**Scientist:** The target is an ester cyclase from Thermosporothrix.

Target sequence: MSSKAVVSQLVEAWNADDMVRFYDCFAEQCVFHSLEDFGLPPTLAGYRQIISAFVAGFSERRMTLLELVAQDERVAVLVREEGRHTGPWQGIAPTNKRVQFEEAAFYRLAHGKIVEWRLVANPAQLLHQLHS

Starting minibinder sequence: SRDREIIKEAGRALRDPNVSPEDKNRALHSVLDVIARGDDLRFVLIQFISNNGPPYFNADIAARIARIKARLGGDPILRDALEYLLRLAREQQQ

Backbone model:
């Protein structure tokens, strides 16, 4: 399975709200480089923690691939994330506001699984929308 | 950077079951130091503390959060985030 196809499956699983399939795209020992910069463990457990919080806070979630570049075992994407703030998230009571923000992610694949992940994001973008 | 190393070390300490509650509390103070400096990571760090910190909060942590909020609370988004964190800290006091 191509590296591009694995990342496409990840996006499909997210949009289907199939979190079992979503997490199954990652190797158990995947390194999540960006998480320690934000105080989280750089492991799948840390990734489950931050993703579970977002899923609990936001419904009608959609990830749109805006750009994808793939070469060999590496994939880079620019995605648009969308959702509706329908649950408590980071101490903010649900506002029912729709949010939309962009992120870039970098993946390395081995044996049909993601083994490295790095995120470039602006976390304040989401918070500003909830208070606008 | 030094701030990022501080954050990584604090995260490791908070997750390590062999680190004493006192040392975990000290780790929380070190993350609050980074937030107080007005770093561009401060919103993420508030989330980090809200998710990992409460078992180790005490009156000193609550007082520090209150002082940070007083100084940085001109930004309403940051003020509300720090107020949430302050509520968590006050709920943990005995």
């Amino acid at each position: 399975m191509s590296s591009k196809a694995v990342v496409s499956q990840l996006v499909e699983a997210w949009n289907a709200d199939d979190m079992v399939r979503f997490y199954d795209c990652f190797a158990e020992q995947c390194v999540f480089h960006s998480l320690e910069d934000f105080g989280l463990p750089p492991t799948l457990a840390g990734y489950r923690q931050i993703i579970s919080a977002f899923v609990a806070g936001f419904s009608e979630r959609r990830m749109t691939l805006l750009e994808l570049v793939a070469q060999d075992e590496r994939v880079a994407v620019l995605v648009r994330e969308e959702g509706r703030h329908t649950g408590p998230w980071q101490g903010i009571a649900p506002t029912n506001k729709r949010v939309q923000f962009e992120e870039a992610a970098f993946y390395r694949l081995a044996h049909g699984k993601i083994v490295e992940w790095r995120l470039v994001a602006n976390p304040a973008q989401l918070l500003h929308q909830l208070h606008s | 950077s030094r701030d990022r190393e501080i954050i990584k070390e604090a995260g490791r300490a908070l997750r390590d079951p062999n680190v004493s509650p006192e040392d975990k509390n000290r780790a929380l103070h070190s993350v609050l130091d980074v937030i107080a400096r007005g770093d561009d990571l401060r919103f993420v760090l508030i989330q980090f503390i809200s998710n990992n910190g409460p078992p180790y909060f005490n009156a000193d942590i609550a007082a520090r959060i209150a002082r940070i909020k007083a100084r940085l609370g001109g930004d309403p988004i940051l003020r509300d985030a720090l107020e949430y964190l302050l509520r968590l800290a006050r709920e943990q006091q005995q």

**Colleague:** Every structure and binding outcome here is a computer prediction rather than a measurement.

**Scientist:** The first design makes R4Y and R15K in the binder's first helix, where Arg4 forms a salt bridge with target Asp37, and Arg15 pairs with target Glu36 and lies against Pro41. What happens?

**Colleague:** The pair is predicted to diminish binding, with no reliable placement on the target. Losing Arg4's charge may contribute. The starting design remains the current lead.

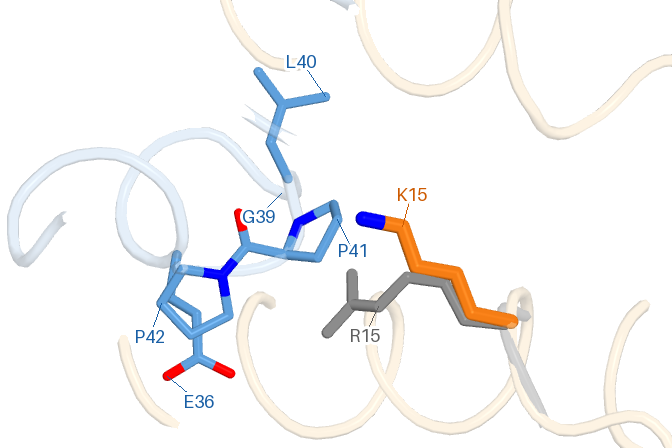
R15K overlaid on the earlier pose near target Glu36 and Pro41, with the old side chain gray, the new one orange and target residues blue. Throughout, dashed lines are the polar contacts of just the one model drawn; the description keeps to bonds found in a majority of the models.

**Scientist:** What about N18D, D80S and R87Q? The binder's loop residue Asn18 has no lasting contact; in helix 5, Asp80 hydrogen-bonds to target His131 and Arg87 grazes target Gly91.

**Colleague:** They are predicted to diminish binding, and the pose is uncertain. Serine may be too short to reach the histidine, though its effect isn't isolated.

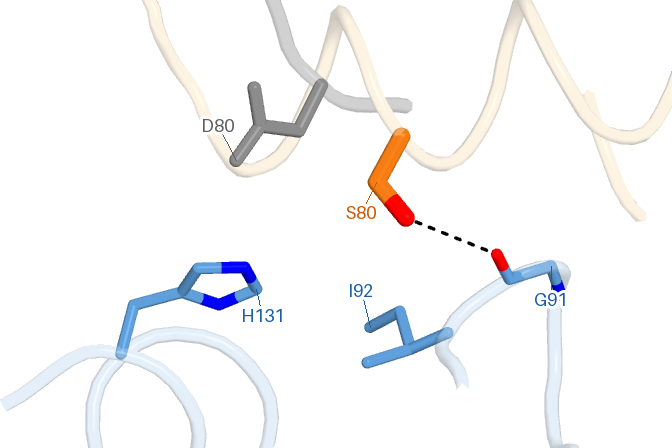
D80S beside target Gly91, Ile92 and His131.

**Scientist:** And I7L with R15Y? Binder Ile7 brushes target Glu36 and Asp37, while Arg15 meets target Glu36 and Pro41.

**Colleague:** This design is also predicted to diminish binding. Tyrosine cannot keep the salt bridge, but without a dependable pose the cause stays open.

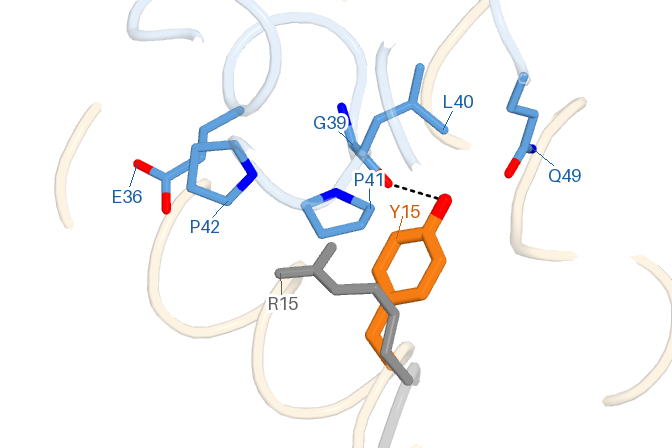
R15Y near target Glu36, Leu40 and Pro41.

**Scientist:** Binder Tyr84, in helix 5, rests against target Gln90 and Gly91. What does Y84F do?

**Colleague:** It is predicted to diminish binding and leaves the placement unresolved. Only a hydroxyl is removed, so polarity may matter here, although no specific hydrogen bond accounts for it.

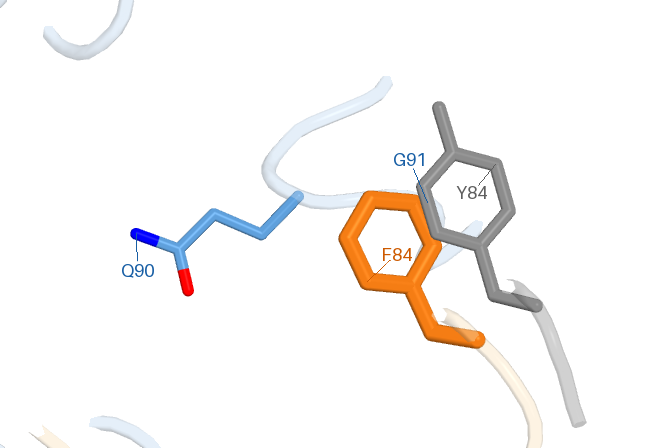
Y84F beside target Gln90 and Gly91.

**Scientist:** Next come L41V, F48S and D80E. The binder's loop residue Leu41 lacks a steady partner, Phe48 in helix 3 covers target Gly39, and Asp80 bonds to target His131.

**Colleague:** Together they are predicted to diminish binding. No trustworthy pose emerges; one plausible cost is trading a broad nonpolar ring for a small polar serine.

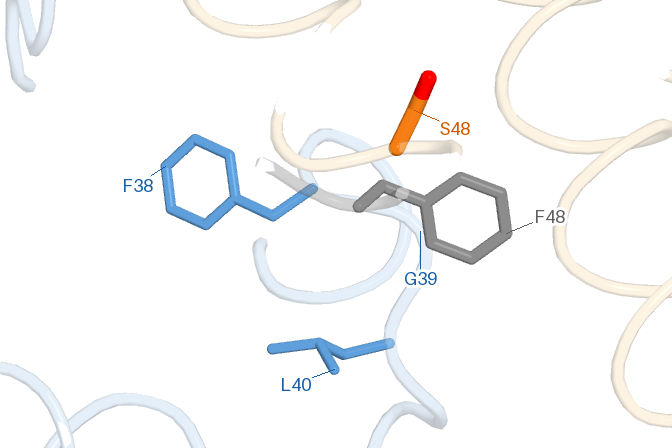
F48S near target Phe38, Gly39 and Leu40.

**Scientist:** How do R15F and D60S fare? Binder Arg15 contacts target Glu36 and Pro41, whereas Asp60, in binder helix 4, has no regular contact.

**Colleague:** They are predicted to boost binding, and this becomes the current lead. Phe15 lies against target Leu40 and Pro41, while Ser60 stays disengaged. The binder shifts: its Ile7 gains target Phe38, and its Phe43 gains Gln90 and Ile92 but leaves Ala124. Binder Val44 and Ile77 lose target Pro123 and Leu127, respectively. Nonpolar contact probably repays the lost salt bridge; the earlier tyrosine design may have suffered from its hydroxyl or from I7L.

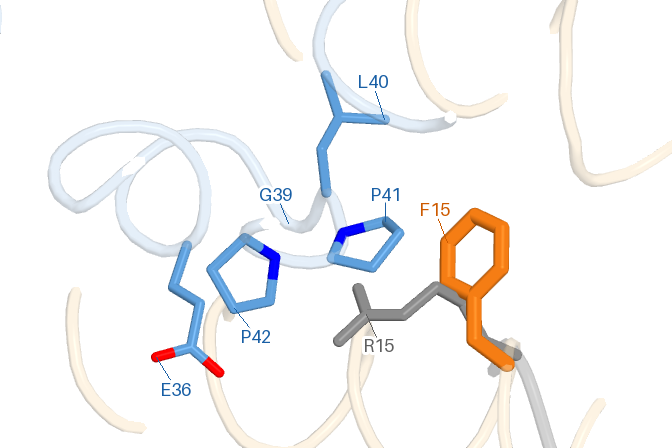
R15F near target Glu36, Leu40 and Pro41.

**Scientist:** Phe43, in binder helix 3, now touches target Gln90, Ile92, Leu127 and His131. What about F43L?

**Colleague:** That is predicted to diminish binding sharply, with no settled pose. Leucine probably cannot span this patch as the larger, flat ring does.

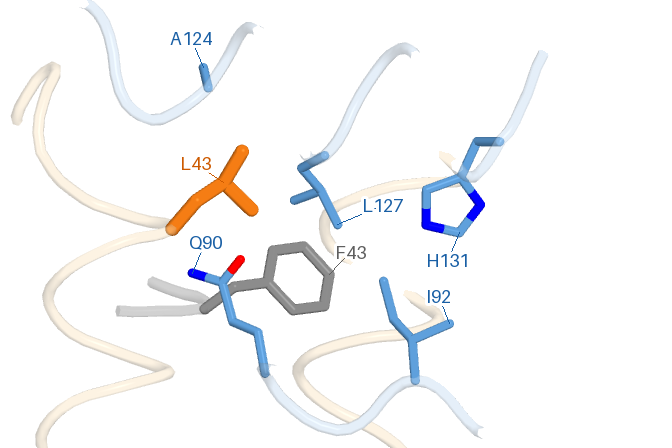
F43L among target Gln90, Ile92, Leu127 and His131.

**Scientist:** And F48L, where binder Phe48 lies over target Gly39 and Leu40?

**Colleague:** It is predicted to boost binding greatly and joins the current lead. Leu48 keeps the same partners, so contacts alone don't explain the gain. Perhaps a smaller side chain that is still nonpolar fits this target loop better.

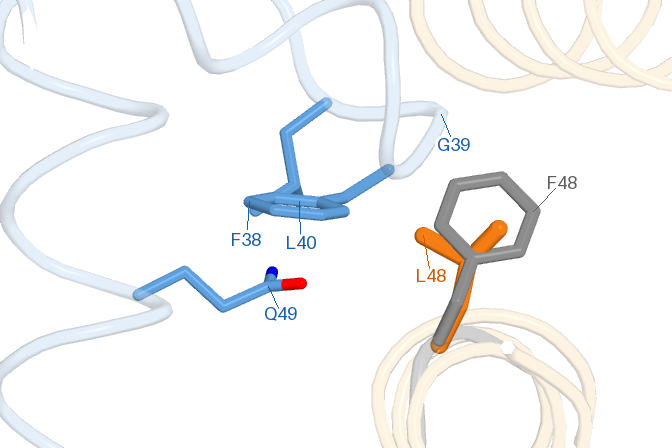
F48L near target Phe38, Gly39 and Leu40.

**Scientist:** Now take R12N with N51Y. Arg12 in binder helix 1 forms a salt bridge with target Glu36, and Asn51 in helix 3 skims target Gln49.

**Colleague:** The combination is predicted to diminish binding substantially. Tyr51 leans on target Gln49, but Asn12 hardly reaches Glu36. Binder Lys8 switches its salt bridge from target Asp37 to Glu36, and binder Tyr84 gains target Gly91. Losing arginine's charge pairing is a likely cost, though Tyr51 may share the blame.

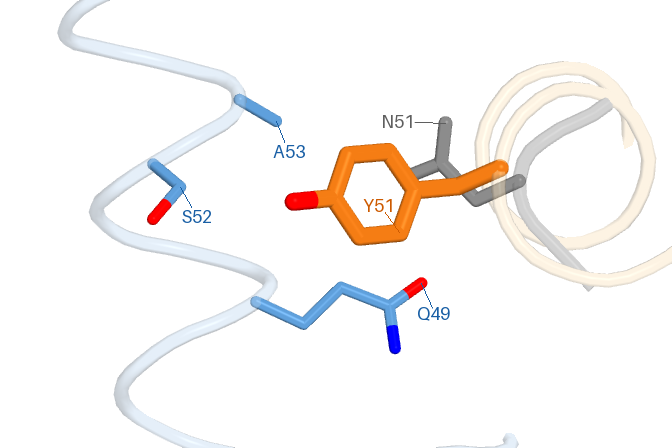
N51Y beside target Gln49, Ser52 and Ala53.

**Scientist:** What of L41F, N51T and I77L? Binder Leu41 now touches target Phe38, Asn51 skims target Gln49, and Ile77 in helix 5 meets target Ile92 and His131.

**Colleague:** These are predicted to boost binding, and all are carried forward. Phe41 reaches target Pro123 as well as Phe38, Thr51 settles against Gln49, and Leu77 keeps isoleucine's partners. Binder Arg4 gains a hydrogen bond to target Asp37's backbone, binder Leu45 and Tyr84 gain target Phe38 and Gly91 respectively, and binder Phe43 loses target His131. Fuller packing may explain the gain, but no substitution earns sole credit.

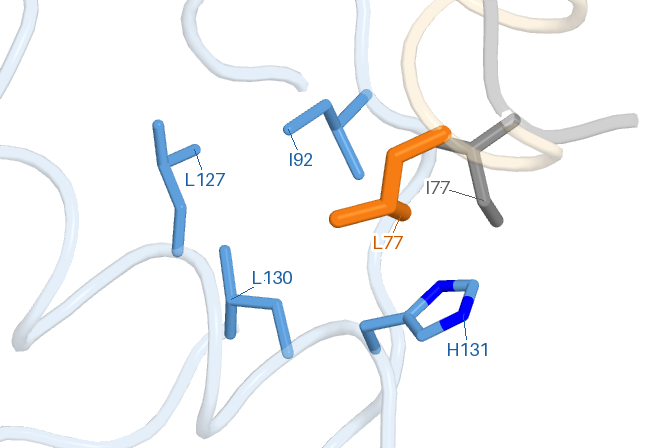
I77L among target Ile92, Leu127, Leu130 and His131.

**Scientist:** Consider L45P and Q47H in binder helix 3. Leu45 contacts target Phe38; Gln47 touches target Ala53 and Gln90 and hydrogen-bonds to the latter's backbone.

**Colleague:** They are predicted to diminish binding severely, leaving no credible pose. Proline could distort the helix, and histidine may miss the backbone bond.

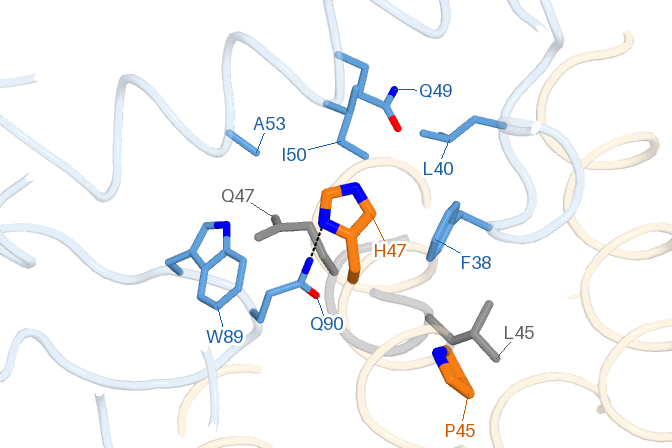
Q47H and L45P near target Phe38, Ala53 and Gln90.

**Scientist:** What about I46M with D80E? Binder Ile46, in helix 3, only grazes target Gln90 and Gly91, and Asp80 now just brushes that glycine.

**Colleague:** This pair is predicted to diminish binding greatly. The placement is uncertain, and such faint contacts don't explain so large a loss.

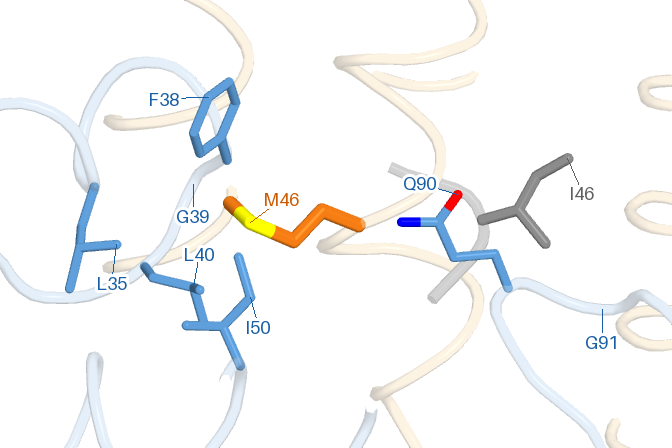
I46M overlaid on the earlier pose, with target Phe38, Gln90 and Gly91.

**Scientist:** And L45V with T51K? Binder Leu45 sits against target Phe38, and Thr51 against target Gln49.

**Colleague:** Binding is predicted to diminish steeply, without a reliable pose. Valine is shorter and less suited to helices than leucine, while lysine may fit poorly where compact threonine sits; either could matter.

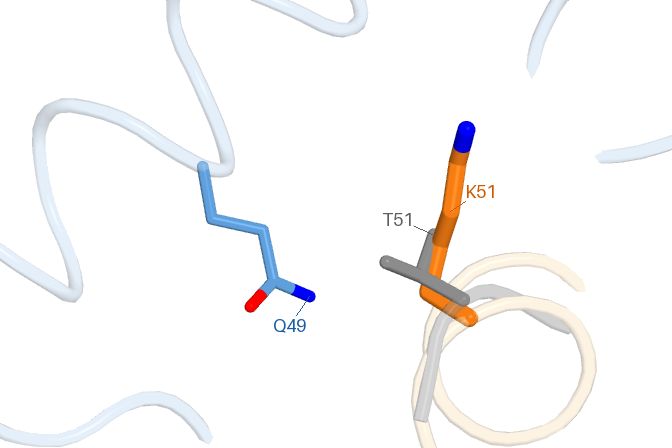
T51K beside target Gln49.

**Scientist:** What does R12E do alone, given binder Arg12's salt bridge to target Glu36?

**Colleague:** Reversing that charge is predicted to diminish binding strongly. Glu12 sits close to the likewise negative Glu36, and binder Arg4 and Lys8 lose their hold on target Asp37. Repulsion probably loosens helix 1 from this acidic patch.

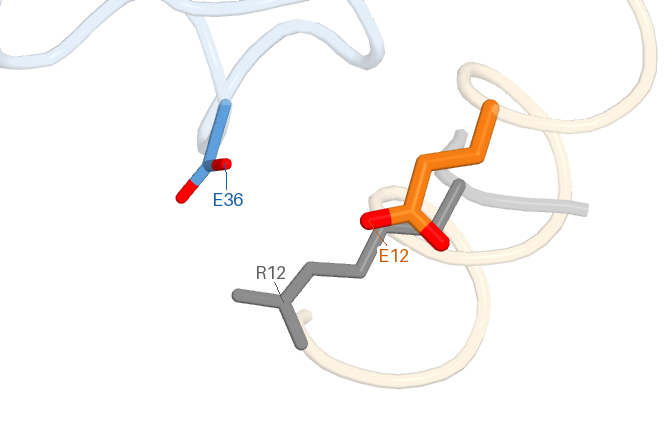
R12E beside target Glu36.

**Scientist:** Next are V44P and D80Q. Binder Val44, in helix 3, touches target Phe38, while Asp80 has only glancing contact with target Gly91.

**Colleague:** They are predicted to boost binding, and both enter the current lead. Pro44 contacts target Phe38 and Gln90; Gln80 lies along target Ile92 and hydrogen-bonds to Ala93's backbone. Binder Lys8 loses its salt bridge to target Asp37. Proline is often tolerated near a helix's start, and glutamine's side chain can donate hydrogen bonds, unlike aspartate's or glutamate's, so either substitution may help.

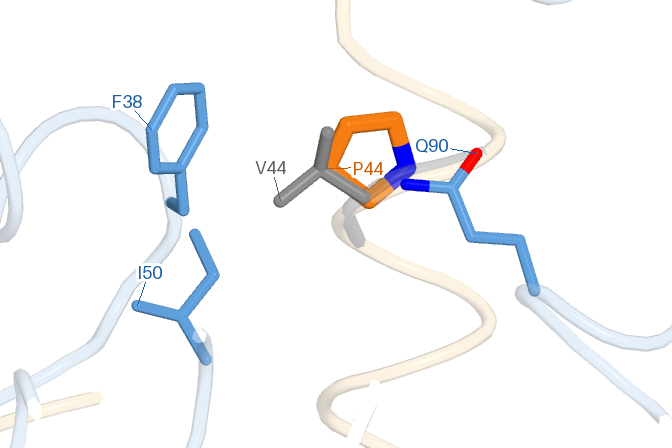
V44P near target Phe38, Ile50 and Gln90.

**Scientist:** How about I46V, L48R and Q80I? Binder Ile46 brushes target Gln90, Leu48 covers target Gly39 and Leu40, and Gln80 engages target Ile92 and Ala93.

**Colleague:** The design is predicted to diminish binding heavily and has no dependable pose. Arginine would bring charge to a nonpolar contact, and isoleucine's side chain cannot hydrogen-bond; both are plausible causes.

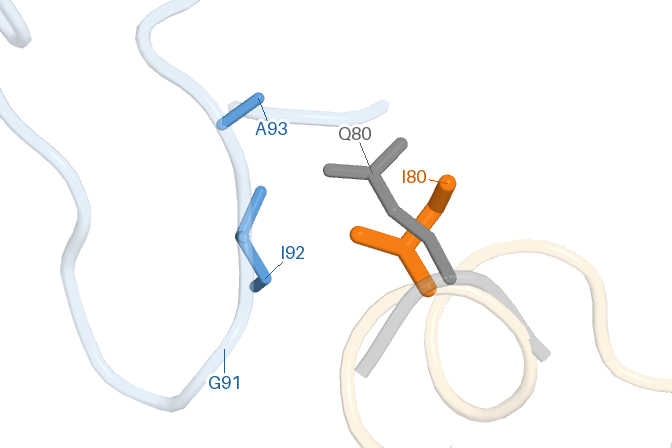
Q80I overlaid on the earlier pose beside target Gly91, Ile92 and Ala93.

**Scientist:** And K8R with L77I? Binder Lys8, in helix 1, rests on target Glu36, and Leu77 now touches target Ile92, Leu130 and His131.

**Colleague:** These substitutions are predicted to diminish binding. Arg8 keeps target Glu36 and adds a salt bridge to Asp37, but binder Arg4 loses its backbone bond there, and Ile77 misses target Leu130. Those losses may outweigh the new charge pair.

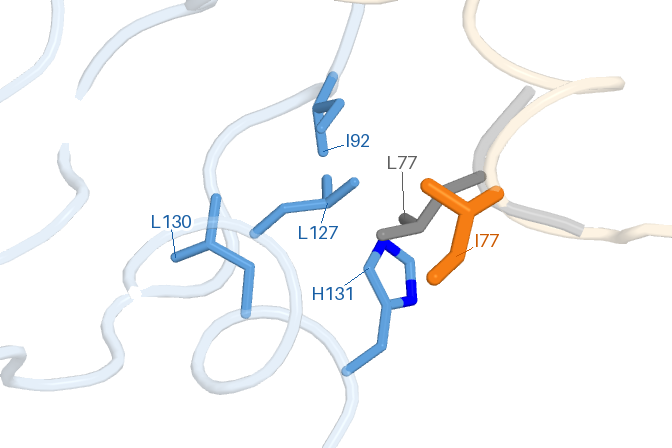
L77I among target Ile92, Leu130 and His131.

**Scientist:** Which design is best overall?

**Colleague:** The current lead, carrying R15F, L41F, V44P, F48L, N51T, D60S, I77L and D80Q. Together these are predicted to boost binding greatly over the start, with a confidently modelled interface.

Final sequence: SRDREIIKEAGRALFDPNVSPEDKNRALHSVLDVIARGDDFRFPLIQLISTNGPPYFNASIAARIARIKARLGGDPLLRQALEYLLRLAREQQQ

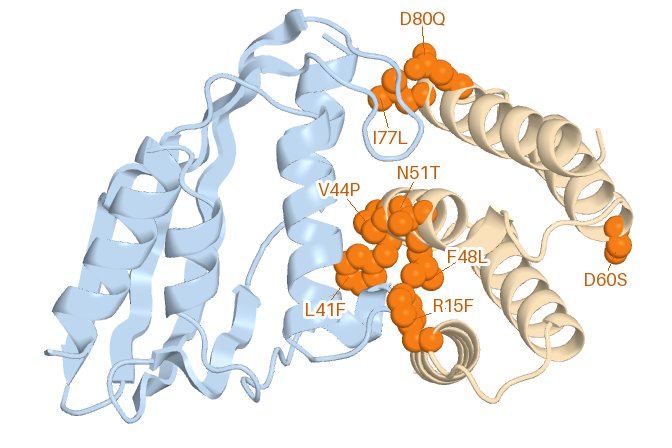
The final complex, with the target pale blue, the binder pale orange and side chains that differ from the start as orange spheres.

**Scientist:** So what does this target want from a binder?

**Colleague:** The predictions favor positive charge facing target Glu36 and Asp37, most clearly binder Arg12, alongside Arg4 and Lys8. They favor nonpolar cover for the target stretch from Phe38 to Pro41, supplied by binder Ile7, Phe15, Phe41, Pro44, Leu45 and especially leucine at 48.

Around target Gln90 to Ala93 and Leu127 to His131, they favor a binder with phenylalanine at 43 and tyrosine at 84. Leucine at 77, backbone-bonding glutamines at 47 and 80, and compact Thr51 against target Gln49 also appear suitable, though that evidence comes from combined substitutions.

The predictions argue against negative charge at binder position 12, a smaller side chain at 43 and removing the hydroxyl at 84. More tentatively, they disfavor polar or charged residues at 48 and proline or valine at 45.